Interviewer: This site on holo-[acyl-carrier-protein] synthase from Gammaproteobacteria mixes arginines with aromatic rings, mostly on helices. How does a nanobody accommodate both charge and grease? Here are the sequences, each numbered sequentially, without an antibody numbering scheme.

Target: MIVSIGTDICSLSRIESAWRRFGDRFVERVLSAGERRAFYELAVANRAAYLCKRFAAKEALGKALGTGIGAGISWQHMEVRRRRGEAPEVVLSGEAKVRADAMGVERIHLSLSDEKDFALAFAVFESR

Starting nanobody: EVQLVESGGGLVQAGESLRLSCAASGSIFDKDLAGWYRQPPGKQREGVAAILSASLILYAESVKGRFAISKANAKNTVYLQMNSLRPEDTAVYYCKVEALSGNYWGQGTQVTVSS

Backbone model:
Amino acid sequence: MIVSIGTDICSLSRIESAWRRFGDRFVERVLSAGERRAFYELAVANRAAYLCKRFAAKEALGKALGTGIGAGISWQHMEVRRRRGEAPEVVLSGEAKVRADAMGVERIHLSLSDEKDFALAFAVFESR
Amino acid sequence: EVQLVESGGGLVQAGESLRLSCAASGSIFDKDLAGWYRQPPGKQREGVAAILSASLILYAESVKGRFAISKANAKNTVYLQMNSLRPEDTAVYYCKVEALSGNYWGQGTQVTVSS
């Protein structure tokens, strides 16, 4: 049963501007430790797109939780893992996990797409 | 086109507070990157604070804990609350909004903090 959905669209140029201004502090705020390792392994030219997709994904997850990010829900409570050729996998922790569990969420589906200057994320929270 | 007008600057004593406002002639959306910059006398313009979404706000290290940025999209206004002001905060403060339609700057408002 679908219990919630969330979507978000993110501008690559605005993410690049924030990254240029705040450097690693921006990256550390948005990305988990695992995501930062993957991020720094990317060619520099691909890093902004990665950030934009993760930003959109986490905003979409926050909307699916019904709260948005804030009020106890942190960027660090969310990790998006992706292996080549596979769908993205979402791992929740902290208060985000607590809320998802309280909603009866057993599976999280995430789809990411990008085109030109935008990234889109679509999250589906599923119960039994 | 969006025009930005800053207000709320002035002369204050060290330790006092000021609230800057940046009124936009057009809509400010949740996804628009809004921020404040400042240019101290004889120095380059530097970033002070930025708000990327309701959930993500970034500050320059020199103002963290003293300044607070907010965005009231319904009023097309961006704010900067400046507390515990220091002489080093003396600068012309500029509002910037980065929207899909382009990047927009205000004309600036002078903040002078005397010791």

Designer: Each trial tests edits against the parent, the best design so far. The structures are models, and any verdict that binding strengthens, weakens or holds comes from computation, not measurement.

Interviewer: The first edit is Ser55Gly, in the nanobody's CDR2 loop. What happens?

Designer: Predicted affinity is essentially unchanged, so the parent stays. Ser55 rests against target Ile69, whereas glycine, with no side chain, only grazes target Arg29. That small packing contact seems dispensable.

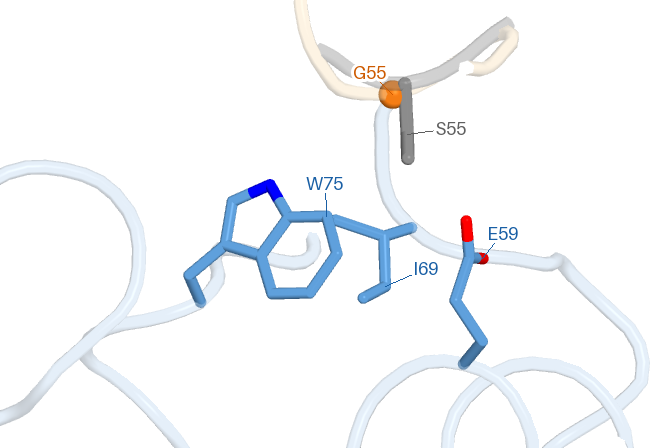
Ser55Gly near target Glu59, Ile69 and Trp75, with the old side chain gray, the new one orange and target residues blue. These views use one predicted model apiece and draw its polar contacts as dashes; the text goes by what most predictions agree on, which may be fewer bonds.

Interviewer: What about Leu56Arg with Tyr59Glu, both in CDR2?

Designer: Predicted affinity falls sharply, and the pair is dropped. The variant has no reliable docked position. In the parent, Leu56 nestles among the target's Phe26, Arg29, Phe55 and Trp75, while Tyr59's backbone hydrogen-bonds to target Arg25. Putting a positive charge in a largely aromatic pocket beside another arginine is a plausible cause, though the two edits are not separated.

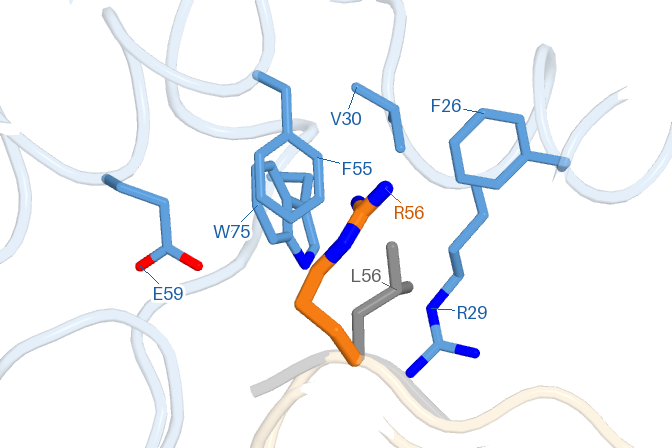
Leu56Arg overlaid on the parent's pose, with target Phe26, Arg29, Phe55 and Trp75.

Interviewer: And Lys31Phe in CDR1, together with Ser55Leu?

Designer: The predicted effect is strongly negative, so neither is kept. The model cannot place this variant with confidence. Lys31 forms a salt bridge with target Asp8 and a backbone hydrogen bond to target Arg14, although it also lies near the like charge of target Lys63. Phenylalanine cannot supply that bridge, and leucine may crowd the space by target Ile69. Either could be responsible.

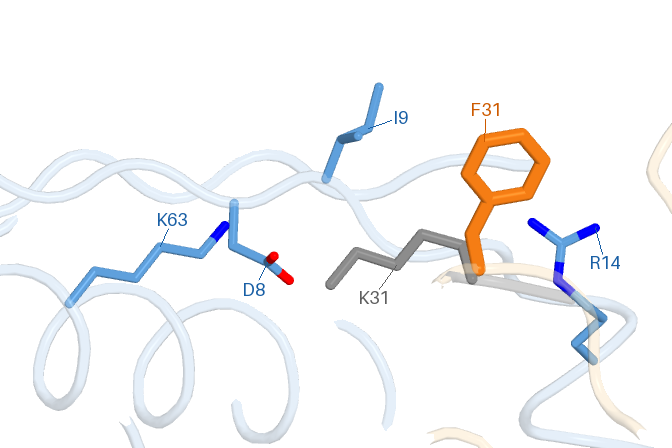
Lys31Phe overlaid on the parent's pose, with target Asp8, Ile9, Arg14 and Lys63.

Interviewer: How does Tyr59Asp fare?

Designer: Predicted affinity rises, and this becomes the parent. Aspartate keeps the backbone hydrogen bond to target Arg25 and adds a salt bridge to the same residue. The likely benefit is that a carboxylate complements the arginine's charge, which neutral tyrosine cannot do.

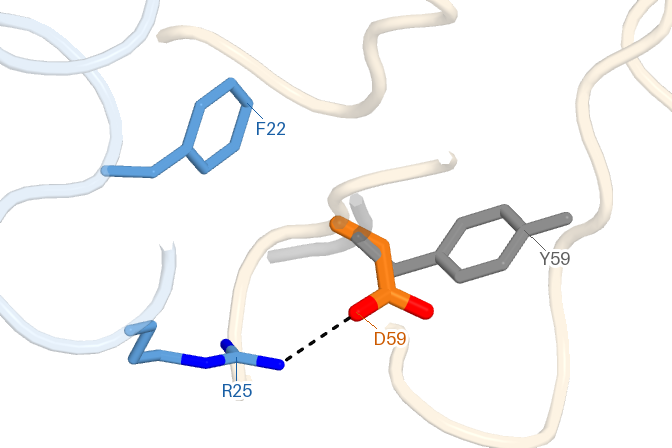
Tyr59Asp beside target Phe22 and Arg25.

Interviewer: What does Leu100Tyr do in CDR3?

Designer: It is level with the parent by the score and is not adopted. Tyrosine lies against target Phe118, as leucine does. Elsewhere, two interactions present in the parent disappear: Ser55's backbone hydrogen bond to target Trp75 and Glu98's salt bridge with target Arg21. The ring brings no evident net advantage.

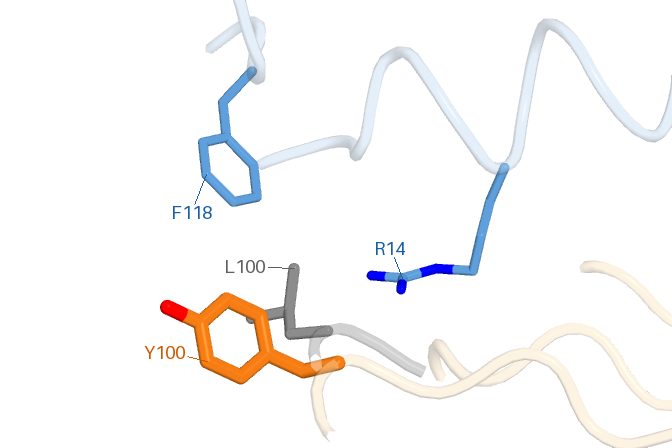
Leu100Tyr with target Arg14 and Phe118.

Interviewer: Back in CDR2, what about Leu58Trp?

Designer: Predicted affinity decreases greatly, and leucine stays. Leu58 fits against the target's Phe22 and Phe26, but with tryptophan no dependable binding arrangement emerges. Aromatic neighbours might seem to invite another ring, yet the rigid indole is probably too bulky for this space.

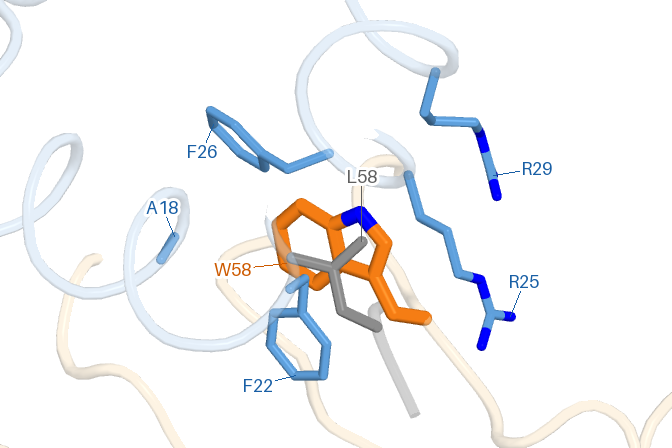
Leu58Trp with target Phe22, Arg25, Phe26 and Arg29.

Interviewer: Take Leu52Phe in CDR2, combined with Leu100Pro.

Designer: The predicted effect is neutral, leaving the parent in place. Phe52 meets the same target residues as leucine: Ala18, Phe26 and Phe55. Pro100 gives up target Phe118 and merely brushes target Arg14. Meanwhile, Ser55 gains a backbone hydrogen bond to target Arg29, Ser53 loses its hydrogen bond to target Glu59, and Leu56 loses contact with target Phe26. Both edits appear tolerated, though opposing effects could be cancelling.

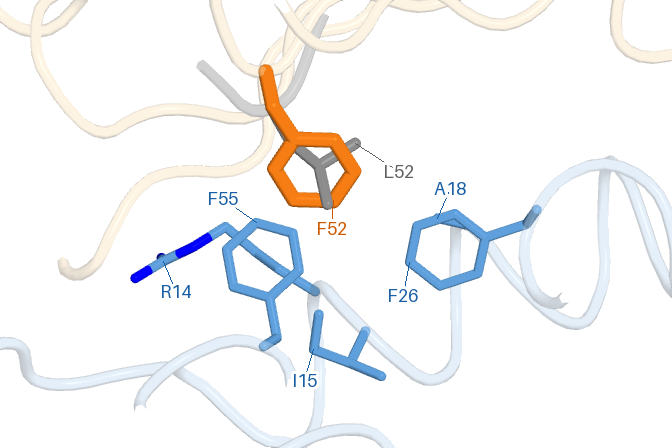
Leu52Phe with target Ala18, Phe26 and Phe55.

Interviewer: And Leu52Asn at the same position?

Designer: That variant is far inferior by the score and is set aside. Its placement on the target becomes uncertain. Asparagine is close to leucine in size, but its amide needs hydrogen-bond partners that the side chains of target Ala18, Phe26 and Phe55 do not offer. Since leucine and phenylalanine both fit, I infer that hydrophobic character matters more here than exact shape.

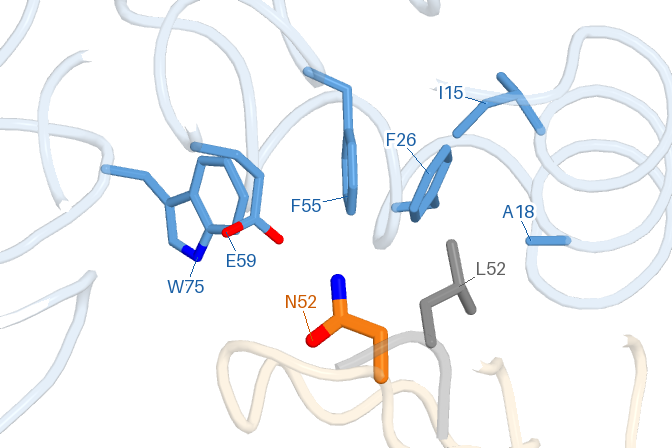
Leu52Asn with target Ile15, Ala18, Phe26 and Phe55.

Interviewer: What follows from Leu33Ile in CDR1?

Designer: Predicted affinity holds about steady, and the parent is retained. Both isomers lean on target Arg14, whose side chain has a hydrocarbon stretch suitable for packing. Leu58 picks up contact with target Arg29, while Leu52 loses target Phe55 and Ser55 loses its backbone bond to target Trp75. Either branching pattern seems acceptable.

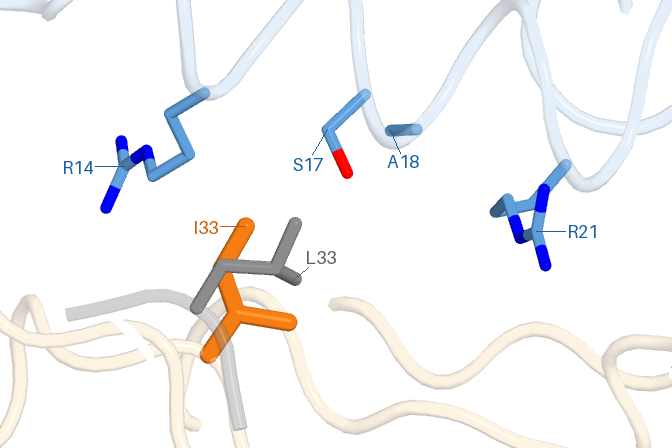
Leu33Ile with target Arg14, Ser17, Ala18 and Arg21.

Interviewer: What about Asp59Tyr, paired with Asn103Asp in CDR3?

Designer: Predicted affinity decreases, so Asp59 and Asn103 remain. Tyrosine preserves the backbone bond to target Arg25 but forfeits the salt bridge, and Glu98's bridge to target Arg21 also goes. Position 103 has no stable target contact with either residue. Its contribution is not isolated, but the result agrees with the earlier gain from aspartate at 59.

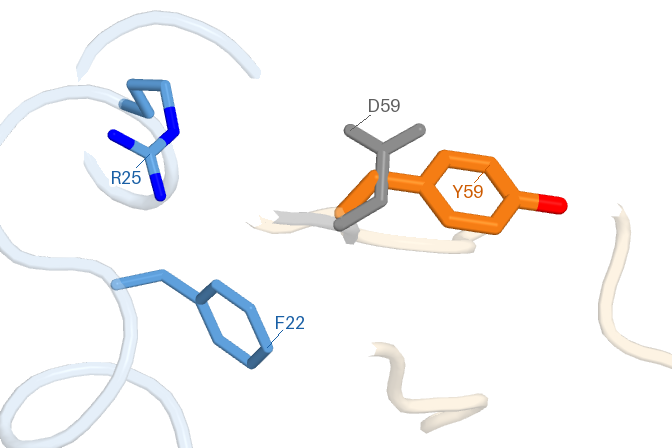
Asp59Tyr beside target Phe22 and Arg25.

Interviewer: How about Lys31Leu with Glu98Gln in CDR3?

Designer: The predicted effect is heavily negative, and both are discarded. No trustworthy complex is modelled. In the parent, Lys31 pairs with target Asp8 and hydrogen-bonds to the backbone of target Ile9, while Glu98 bonds to target Ser17 and pairs with target Arg21. The edits remove the charges behind two salt bridges at once, which may explain the loss without showing which matters more.

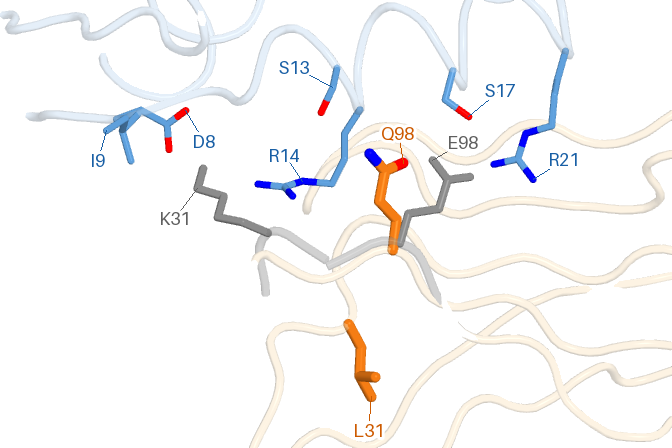
Lys31Leu and Glu98Gln overlaid on the parent's pose, with target Asp8, Ile9, Ser17 and Arg21.

Interviewer: What does Leu56Met do?

Designer: Predicted affinity increases, and Met56 is carried forward. Leucine in this parent touches target Phe26, Arg29, Val30, Phe55 and Trp75, and methionine contacts the same set apart from Val30. The contacts alone therefore do not explain the gain. Perhaps the flexible chain and polarizable sulfur settle more comfortably among the rings.

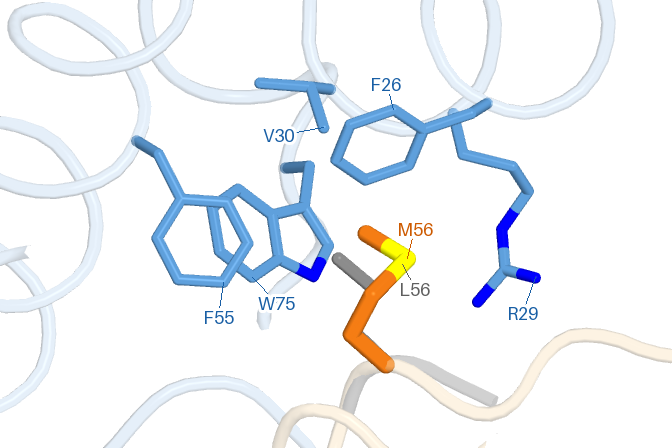
Leu56Met among target Phe26, Arg29, Val30, Phe55 and Trp75.

Interviewer: And Asp32Asn in CDR1, with Leu58Phe?

Designer: Predicted affinity falls a long way, so the parent stands. Position 32 only skims target Arg14, before and after. Phe58 keeps target Phe22 and Phe26 and also reaches target Arg25, but Asp59's salt bridge to that arginine disappears. Lys31 and Leu33 lose their packing against target Ile9 and Arg14, respectively. Ser55 gains a hydrogen bond to target Trp75, while Lys96 comes near the like charge of target Arg21. Given the tryptophan result, I suspect the ring at 58 disturbs the fit, although Asp32Asn may contribute.

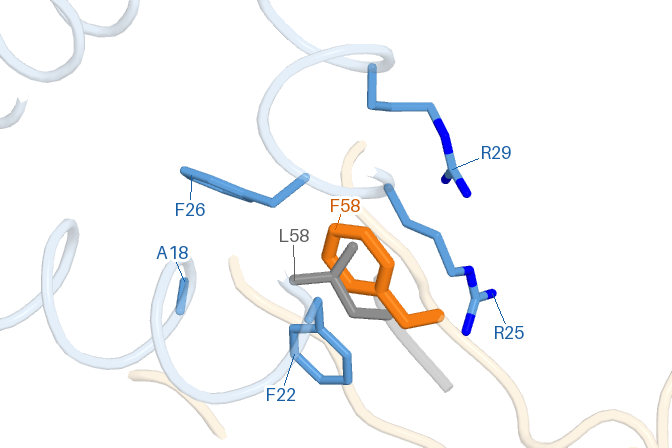
Leu58Phe with target Phe22, Arg25, Phe26 and Arg29.

Interviewer: What about Phe29Ser in CDR1, with Ile57Ala in CDR2?

Designer: The variant is superior by the score, and both edits enter the parent. The nanobody's position 29 has no lasting target contact either way, and position 57 keeps its backbone hydrogen bond to target Arg29. The changes lie elsewhere: Leu52 gains a backbone bond to target Arg14, and Ser55 gains a hydrogen bond to target Trp75. Lys31 loses packing on target Ile9, and Ser53 loses its bond to target Glu59. Smaller side chains may let the loops settle differently, but neither edit can take the credit alone.

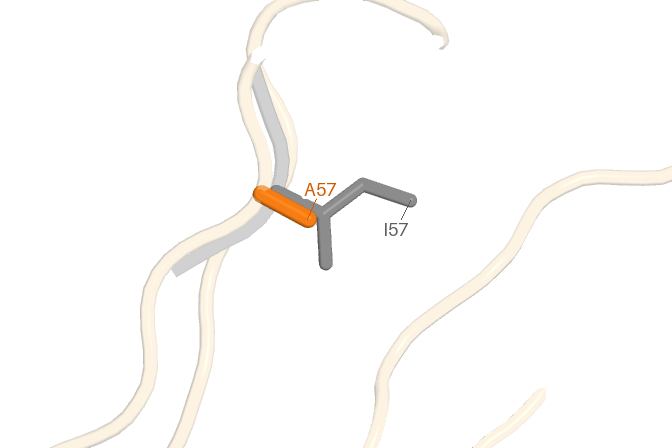
Ile57Ala, with no target residue close enough to be drawn.

Interviewer: What happens with Leu100Ser?

Designer: Predicted affinity stays about the same, and leucine is retained. Serine loses the packing against target Phe118 and makes no persistent contact in its place. Together with the tyrosine and proline variants, this suggests that the contact contributes little.

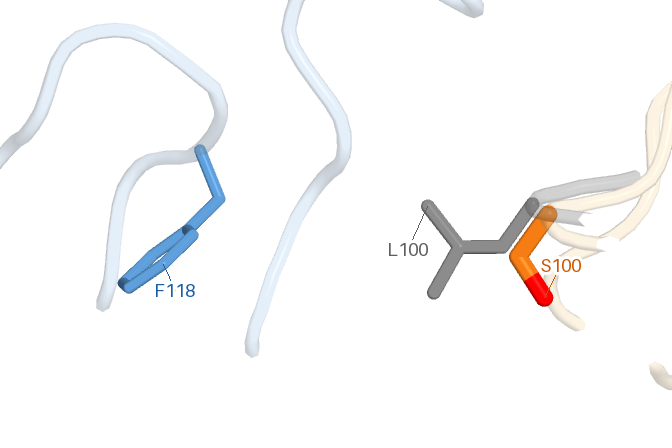
Leu100Ser near target Phe118.

Interviewer: Which design comes out best overall?

Designer: The one carrying Phe29Ser, Leu56Met, Ile57Ala and Tyr59Asp. Its predicted affinity is far above that of the starting nanobody, and its interface is modelled with confidence.

Final nanobody: EVQLVESGGGLVQAGESLRLSCAASGSISDKDLAGWYRQPPGKQREGVAAILSASMALDAESVKGRFAISKANAKNTVYLQMNSLRPEDTAVYYCKVEALSGNYWGQGTQVTVSS

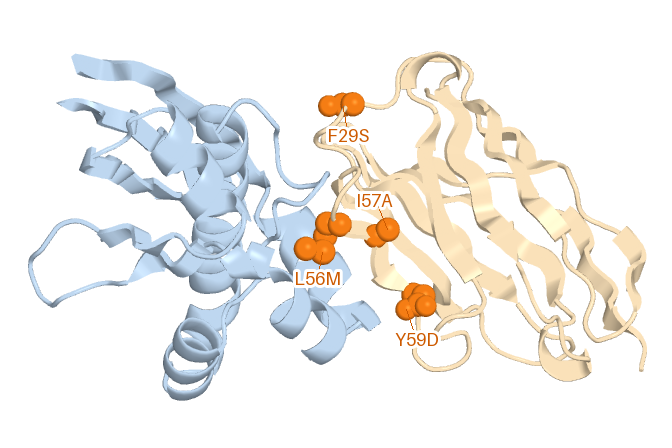
The whole final complex, with the target pale blue, the nanobody pale orange and side chains that differ from the start as orange spheres.

Interviewer: So what does this target want from a binder?

Designer: The predictions favor a hydrophobic CDR2 core against the target's Phe22, Phe26, Phe55 and Trp75. That means leucine or possibly phenylalanine at binder position 52, methionine over leucine at 56, and leucine at 58. Around that core they favor complementary charges: Asp59 for target Arg25 and, on evidence from paired edits only, Lys31 for target Asp8 and Glu98 for target Arg21. Framework residues Tyr37 and Glu61 also engage target Arg21 and Arg25, respectively, but are untested.

Position 57 binds through its backbone, and alanine there is favored in combination with Ser29. Position 100 is permissive, 33 accepts isoleucine, and 55 accepts glycine. The predictions argue against a polar amide at 52 and tryptophan at 58. More tentatively, they argue against phenylalanine at 58, arginine at 56, and removing the charges that pair with the target around the core.